# Mutating a minibinder against a bacterial Fe2OG dioxygenase domain

The starting design was a 74-residue minibinder that met its target, a bacterial Fe2OG dioxygenase domain-containing protein, with a helix, an acidic loop and a C-terminal tail.

Target: MTRSRSLSQTSLFESARVEEFDLPGAEIVLHRGIWDRAEGDFLCEQLIDELEWRQDKISMFGRVHDVPRLNAWYGDPDCSYSWSGIQMHPNEWTANLRRIRRRVTELASAEFNSALANLYRDGADKVDWHSDDEQVLGLTPVIASVSLGTSRKFRIRRKDRSLTTTDMVLNSGDVLIMRGSTQQLWEHEVPRSKVVKEPRVNLTFRKVMPTA

Starting binder: PSPRYLEIAALLRRNSGFLRLVLLIFFGWEDDRDDDDDSDDDDANITQEQLEKAAQLLLDEGFDGKPPKIPYGV

Modelled complex:
């Protein structure tokens, strides 16, 4: 039985609403307008100013390339996480991040101990096809993705390419919640845009499994 | 082709994000897709020749079968 109500419940008002998607093996809910446009844009500006942004590099076989976005890692002090063998130490939660975390905890009915912040400075910043399937996140992670600032297209598809790609636009103040087997079976991207000139902040809340 | 080459090529076919990264870093390839492209086959602009070049490069460099993990976003 399909769980989708419709692909989009377009509203004439900027109010919170829920969109569900009939995507086999995925459990995805989009909460529109958890913060209205003005609130989301203000939070975007505050986070750009306050977070400790860095640009990561990818090194492979003697070649070094800049990741096309900025990021900042926040979380509880006991989070243990590494990328490509480098241990990452999270920054201490800010007041803004604590308030946002509380809001998404209520929406998802799930606990989150970390947030990866990504700054897409303009449309040239992007993230290619991937899944949040790191072993430290567990087999069926709950992911809460908060979008602030300019709208960007988000695309999701089956890893085995058995179904067509699903597109959606993530607007300022939206929260995308992914759970169940979504990260095992599906991958997602934020494609570049030739027309977007304004920044977007994304906060990806996850539960990093604690060490025993 | 060697068994290792075939394993690498299969990995690149099922992990197009990694394939695109290899093409960018080592072959200067820039993806010309953008947010107004709604094609069902997002990988149609990657040729078999490009996949073969990427697989051969990874084989020659001694790739261990594990794509690099980086902080990803949504």
């Amino acid at each position: 039985m399909t769980r989708s109500r419709s692909l989009s419940q377009t509203s004439l008002f900027e109010s919170a609403r829920v969109e569900e998607f009939d995507l086999p093996g995925a459990e995805i809910v989009l909460h529109r307008g958890i913060w209205d446009r003005a609130e989301g844009d203000f939070l975007c500006e505050q986070l750009i100013d306050e977070l400790e942004w860095r640009q990561d590099k990818i090194s492979m076989f003697g070649r070094v390339h800049d990741v096309p976005r900025l990021n900042a890692w926040y979380g509880d002090p006991d989070c243990s996480y590494s990328w490509s063998g480098i241990q990452m130490h999270p920054n201490e939660w800010t007041a803004n991040l604590r308030r946002i975390r509380r809001r998404v905890t209520e929406l998802a009915s799930a606990e989150f101990n970390s947030a990866l912040a990504n700054l897409y400075r303009d449309g040239a910043d992007k993230v290619d096809w991937h899944s949040d399937d790191e072993q430290v996140l567990g087999l069926t992670p709950v992911i809460a993705s908060v979008s602030l600032g300019t709208s960007r297209k988000f695309r999701i598809r089956r890893k085995d390419r058995s179904l067509t790609t699903t597109d959606m636009v993530l607007n300022s103040g939206d929260v995308l919640i992914m759970r169940g087997s979504t990260q095992q079976l599906w991958e997602h991207e934020v494609p570049r845009s030739k027309v977007v000139k304004e920044p977007r902040v994304n906060l990806t809340f996850r539960k990093v499994m604690p060490t025993a | 082709p060697s068994p290792r080459y075939l394993e690498i090529a299969a990995l690149l076919r099922r992990n197009s994000g990694f394939l695109r990264l290899v093409l960018l870093i080592f072959f200067g390839w820039e993806d010309d897709r953008d947010d107004d492209d709604d094609s069902d086959d997002d990988d149609a602009n990657i040729t078999q020749e490009q996949l073969e070049k990427a697989a051969q490069l990874l084989l020659d460099e001694g790739f261990d079968g594990k794509p690099p993990k980086i902080p990803y976003g949504v």

The binder's second helix laid hydrophobic side chains across target I58, M60, F61, R63 and H65. The following loop ran past target R155, R157, R161 and R192, while the tail ended in V74, against target S145 and F154. All structures and binding effects described here came from computation, not experiment. Each variant was made from, and compared with, the best design so far, the current lead.

## R33E and D37R

Binder R33 formed a salt bridge with target E189 but sat near target R155; D37 only grazed the target. Swapping both charges left predicted binding about the same, and the starting design stayed the lead. E33 now faced the like charge of E189, but binder R20 picked up salt bridges to target D128 and E189, perhaps compensating.

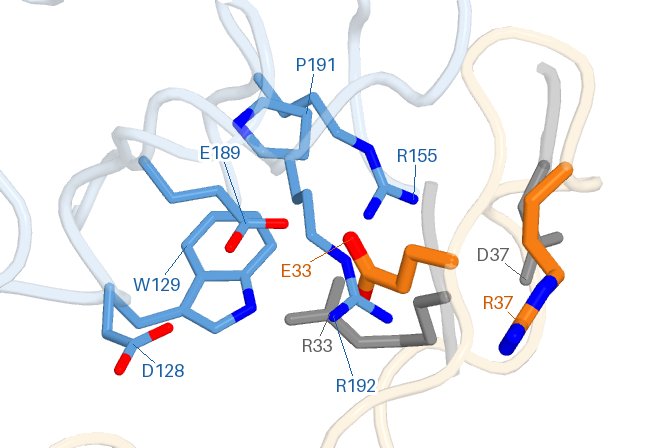
R33E near target R155, E189 and R192, with the old side chain gray, the new one orange and target residues blue. These views use one predicted model apiece and draw its polar contacts as dashes; the discussion ignores those that don't recur across predictions.

## L58Q and V74A

Binder L58 brushed target F61, while V74 rested against S145 and F154 and hydrogen-bonded through its backbone to target Y120, R200 and N202. This variant was predicted to bind far more weakly and was dropped. No reliable bound structure emerged, so any explanation is tentative: alanine may have underfilled the terminal site, or glutamine disturbed the binder's third helix.

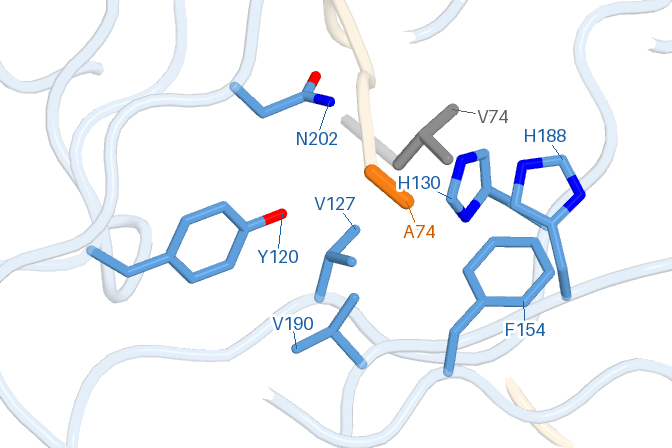
V74A among target Y120, F154, H188 and N202.

## P71E and V74I

Binder P71 lay against target D56, N71, W83 and L116, just upstream of V74 in its pocket. Predicted binding hardly changed, so neither mutation was kept. I74 additionally reached target M178. E71 bridged to target R69 but gave up proline's packing partners and approached the acidic D128, so gains and losses may have cancelled.

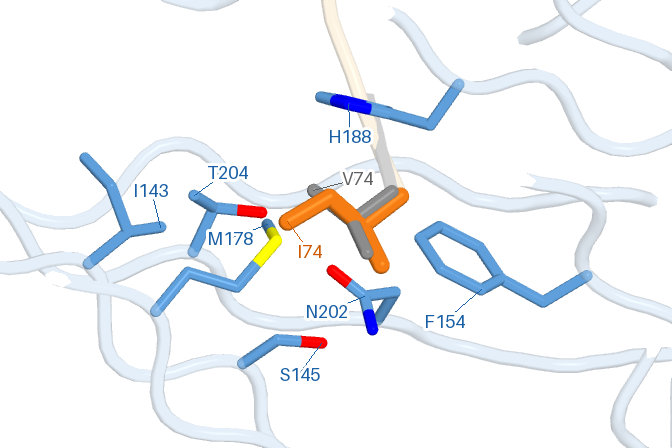
V74I beside target S145, F154 and M178.

## L21A and E61D

Binder L21 covered target I58 and M60, and E61 leaned on target F61. With both shortened, the design was predicted to bind more weakly and was set aside. D61 kept its contact, whereas A21 scarcely reached either partner, suggesting that this hydrophobic patch needed a longer side chain.

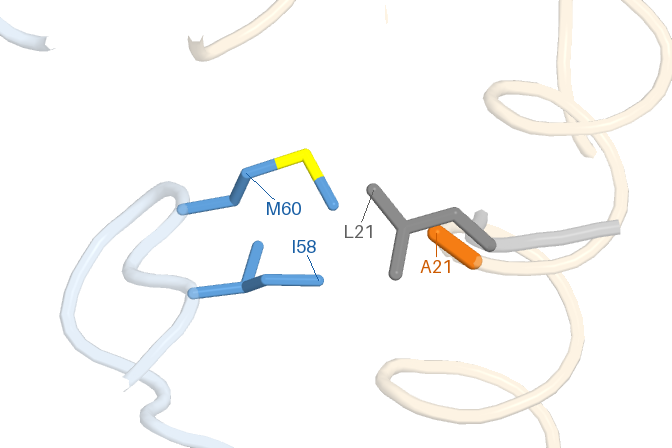
L21A opposite target I58 and M60.

## L24Q and V74I

Binder L24 rested on target H65, and V74 still occupied the terminal pocket. The pair was predicted to bind more tightly and became the current lead. I74 kept valine's backbone hydrogen bonds and added target T204 to its packing. Q24 only skimmed H65, which binder L21 now contacted. Fuller occupation of the pocket plausibly helped, although the glutamine's contribution could not be separated.

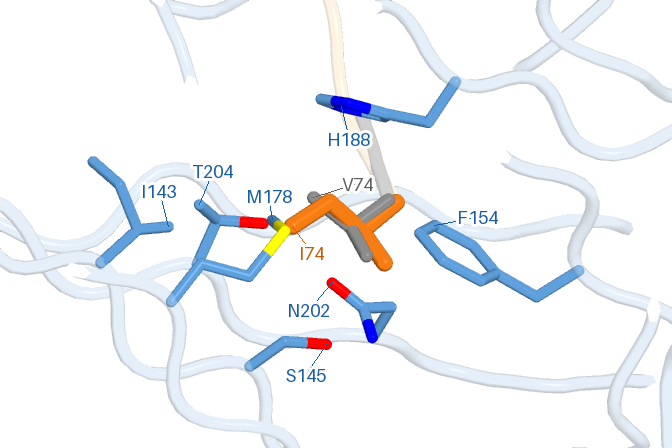
V74I with target S145, F154 and T204.

## G17A and E61K

Binder G17 made glancing contact with target D128 and W129; E61 lay against target F61. Tighter binding was predicted, and both mutations joined the lead. A17 set its methyl group against D128, while K61 retained the F61 contact. Alanine may have filled a small gap and steadied the helix, but the charge reversal could also have contributed.

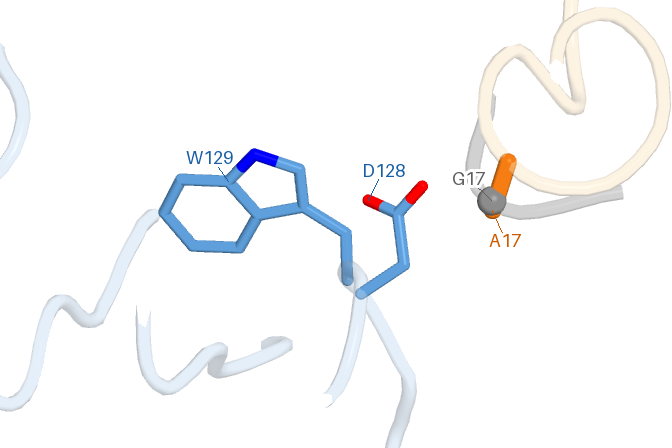
G17A next to target D128 and W129.

## A17S and K69V

Binder A17 sat against target D128, while K69 lay on target W83 and paired with E134. The variant was predicted to bind more weakly, leaving the lead unchanged. S17 hydrogen-bonded to the backbone of target W129, and V69 made backbone bonds with target S84. These apparently did not repay the lost packing and salt bridge.

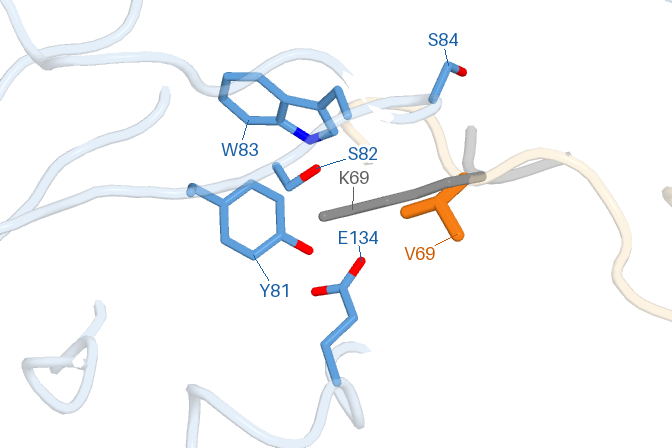
K69V near target W83, S84 and E134.

## A17F and D42Y

Here binder A17, against target D128, changed along with D42, which hydrogen-bonded to target W129 and bridged to R157 and R161. Predicted binding weakened, and neither was retained. F17 extended to target I58, but Y42 made only marginal contact with the arginines. Losing aspartate's polar interactions without replacement may have outweighed the extra packing.

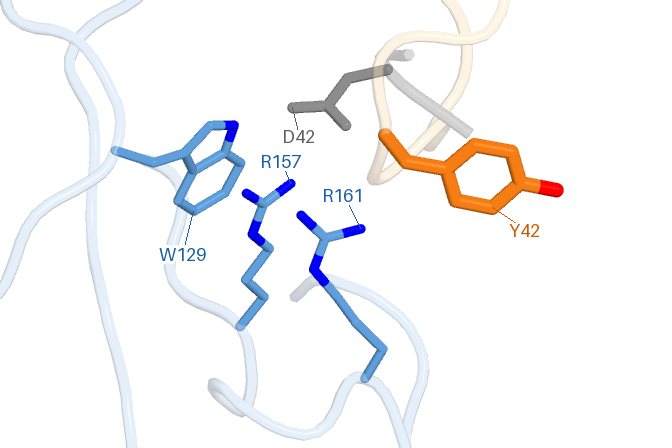
D42Y beside target W129, R157 and R161.

## A17N and D40A

Binder A17 contacted target D128, and D40 hydrogen-bonded to target R161 and T165 while touching T164. This combination was predicted to bind more weakly and was discarded. N17 kept D128 and added W129, whereas A40 had no consistent partner. The loop's lost attachment was a plausible cause, though asparagine also suits a helix less well than alanine.

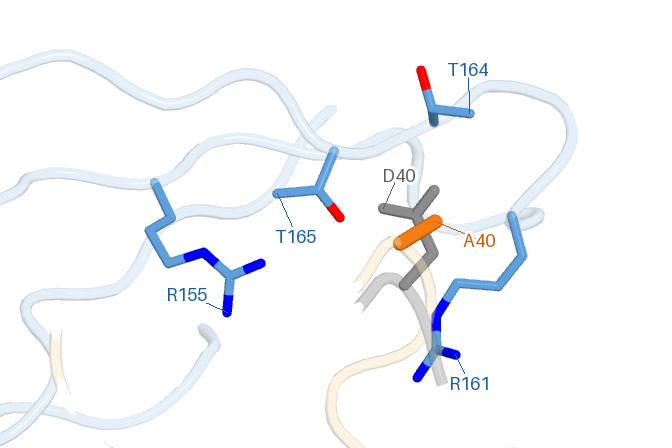
D40A near target R161, T164 and T165.

## L21H and D34E

Binder L21 spanned target I58 and H65, while D34 formed a salt bridge with target K194. The prediction was for far weaker binding, so the lead stood. H21 retained only I58, and E34 moved its salt bridge to target R192. Nearby, binder A17 and D32 lost contacts, suggesting that both helix and loop sat less well.

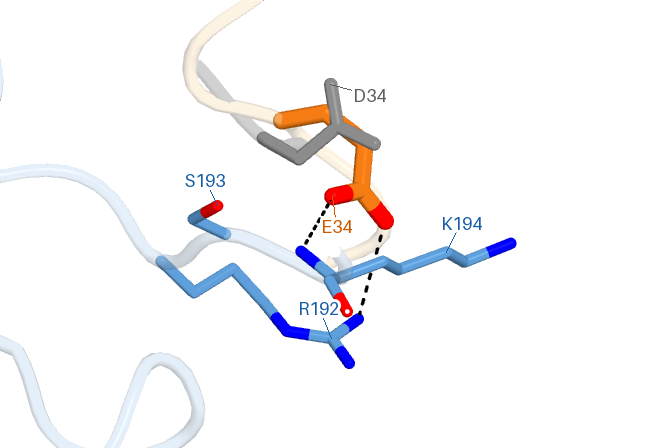
D34E alongside target R192, S193 and K194.

## R33S and I74V

Binder R33 now bridged to both target D128 and E189, and I74 lay against target S145, F154, N202 and T204. This variant was predicted to bind more weakly and went no further. S33 offered just a backbone bond to target R192, and V74 no longer reached T204. Either loss could have accounted for the decline.

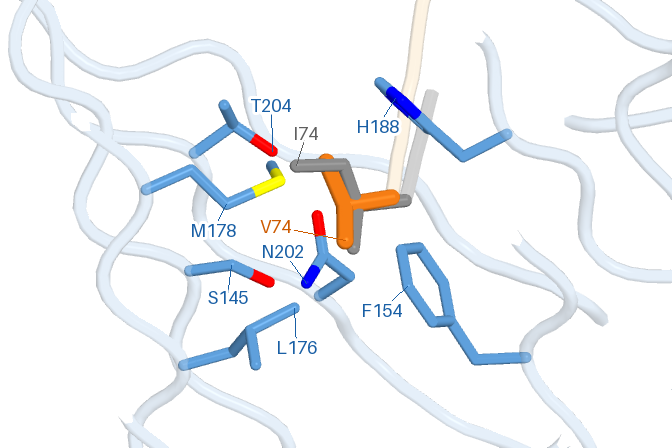
I74V among target S145, F154, N202 and T204.

## D35Q and D42N

Binder D35 nestled among target K153, P191, R192 and S193; D42 engaged target W129, R157 and R161. Replacing both acids with amides gave a design predicted to bind more tightly, which took over as lead. Q35 kept the old contacts and added a backbone bond to target R155. N42 surrendered the salt bridges but lay against W129 and hydrogen-bonded to it and to target E189. A neutral amide may have suited this mixed-charge surface, since it can donate a hydrogen bond to a carboxylate that would repel aspartate.

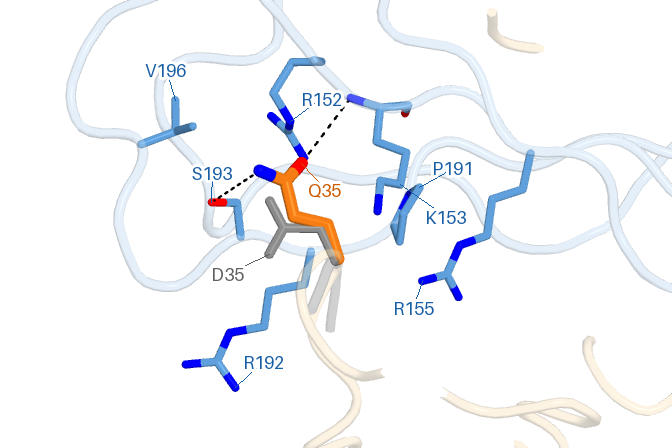
D35Q with target K153, R155, P191, R192 and S193.

## F18S and D38T

Binder F18 covered target M60, whereas D38 had no persistent partner. Weaker binding was predicted, and the pair was rejected. Neither new residue held a contact. Binder V22 came against M60, but probably made an incomplete substitute for the aromatic ring.

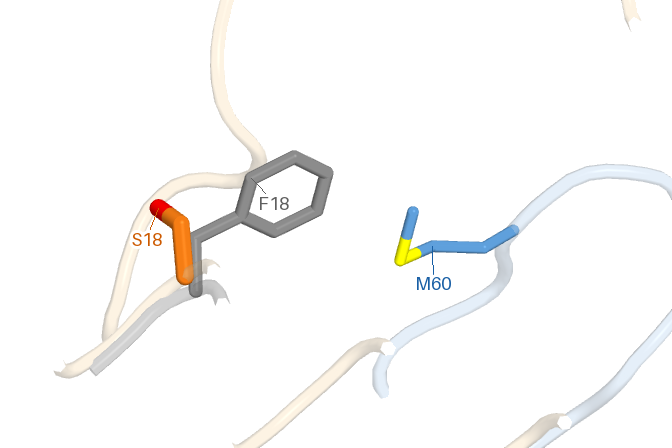
F18S opposite target M60.

## F26I and S39R

Binder F26 lay across target M60, F61 and R63, and S39 made no lasting contact. The variant was predicted to bind more weakly, so the lead was kept. I26 packed only against F61, with a backbone bond to R63, and R39 found no partner. Binder F18 also lost M60, suggesting that the broad ring had helped organize this hydrophobic cluster.

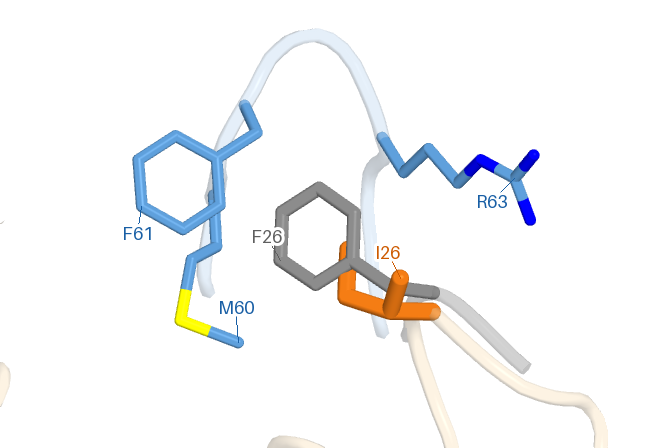
F26I facing target M60, F61 and R63.

## D31N and N42E

Binder D31 paired with target K126, close to D128, while N42 hydrogen-bonded to target W129 and E189. Together the mutations were predicted to bind far more weakly and were abandoned. N31 traded the salt bridge for a backbone bond to target R192, and E42 hardly reached W129. Glutamate cannot donate asparagine's hydrogen bonds, which, with the lost K126 pairing, may have loosened the loop.

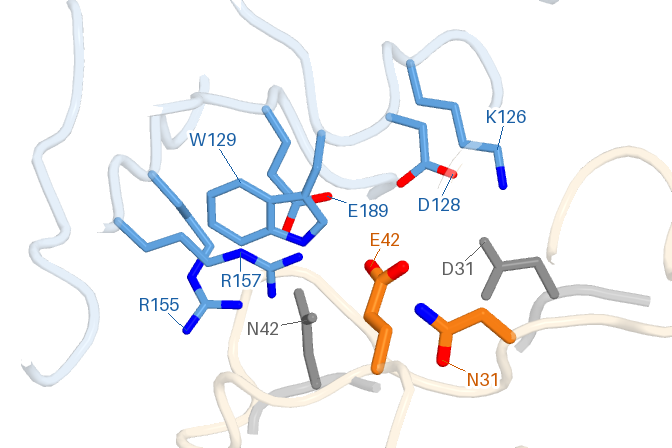
N42E and D31N near target K126, D128, W129 and E189.

## Q35W and D43E

Binder Q35 was closely tied to target K153, R155 and P191 through S193, and D43 bridged to target R157 and R161. Predicted binding fell sharply, and the lead was unchanged. E43 preserved both salt bridges, but W35 kept only a backbone bond to K153. The bulky indole probably could not fit where glutamine had.

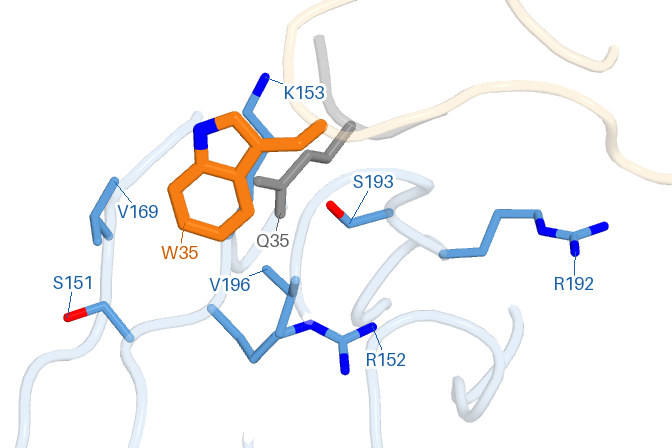
Q35W beside target K153, R192 and S193.

## F18L and R33L

Binder F18 rested on target M60, and R33 paired with target D128 and E189. The double leucine variant was predicted to bind more weakly and was not pursued. L18 only grazed M60, and L33 could form no salt bridges. Both losses echoed those seen with serine, though neither mutation was tested alone.

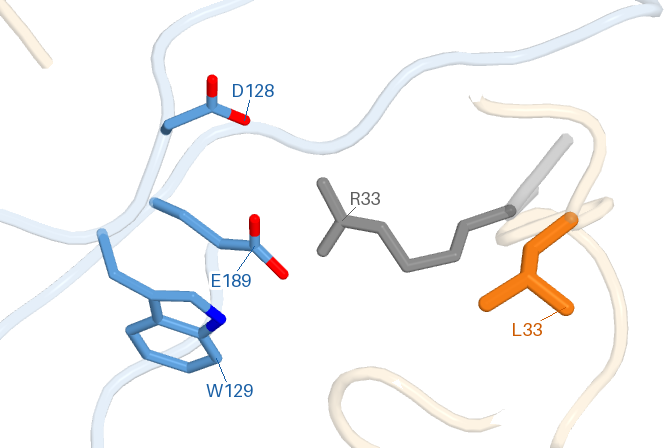
R33L near target D128, W129 and E189.

## D36F and D40F

Neither binder D36 nor D40 held a steady target contact in the current lead. With phenylalanine at both, the design was predicted to bind more weakly, and both aspartates stayed. F36 found target V195, while F40 merely brushed R155. Binder Q35 and D37 lost hydrogen bonds, so the rings may have displaced the loop.

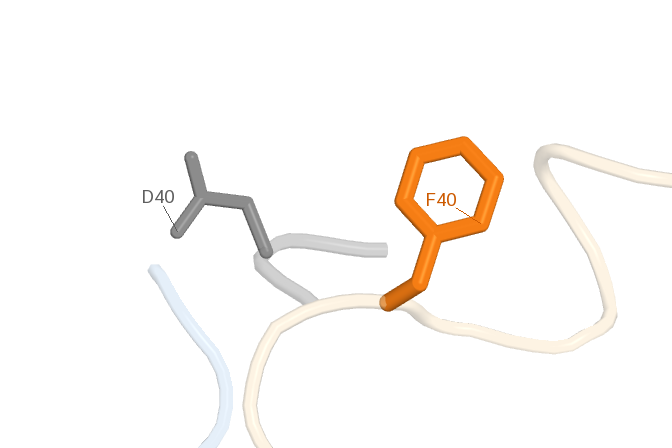
D40F, with the old binder overlaid on the new pose and no target residue close enough to draw.

## The final design and what the target wants

The best design carried G17A, L24Q, D35Q, D42N, E61K and V74I. It was predicted to bind far more tightly than the start, with a confidently modelled interface.

Final binder: PSPRYLEIAALLRRNSAFLRLVLQIFFGWEDDRDQDDDSDDNDANITQEQLEKAAQLLLDKGFDGKPPKIPYGI

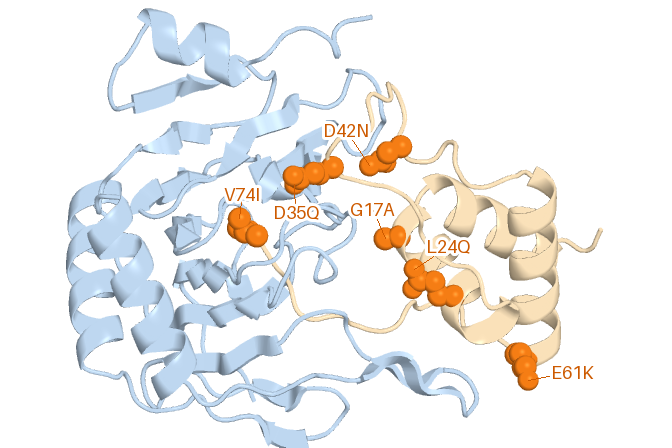
The final complex, with the target pale blue, the binder pale orange and side chains differing from the start as orange spheres.

Because mutations came in pairs, individual preferences remained inferences. On the helix, the predictions favored a small alanine at binder position 17, against target D128, and large hydrophobic side chains at F18, L21 and F26, over the target's I58 to H65 patch. In the tail, they favored isoleucine at 74, against target F154 and T204, with its backbone bonded to Y120 and R200.

In the loop, the predictions favored charges with specific partners: binder D31 with target K126, R33 with D128 and E189, and D43 with R157 and R161. Amides suited binder 35, beside target S193, and 42, between target W129 and E189. The changes to avoid were shrinking the hydrophobic side chains or making them polar, removing polar contacts without replacement, and putting aromatic bulk into the loop.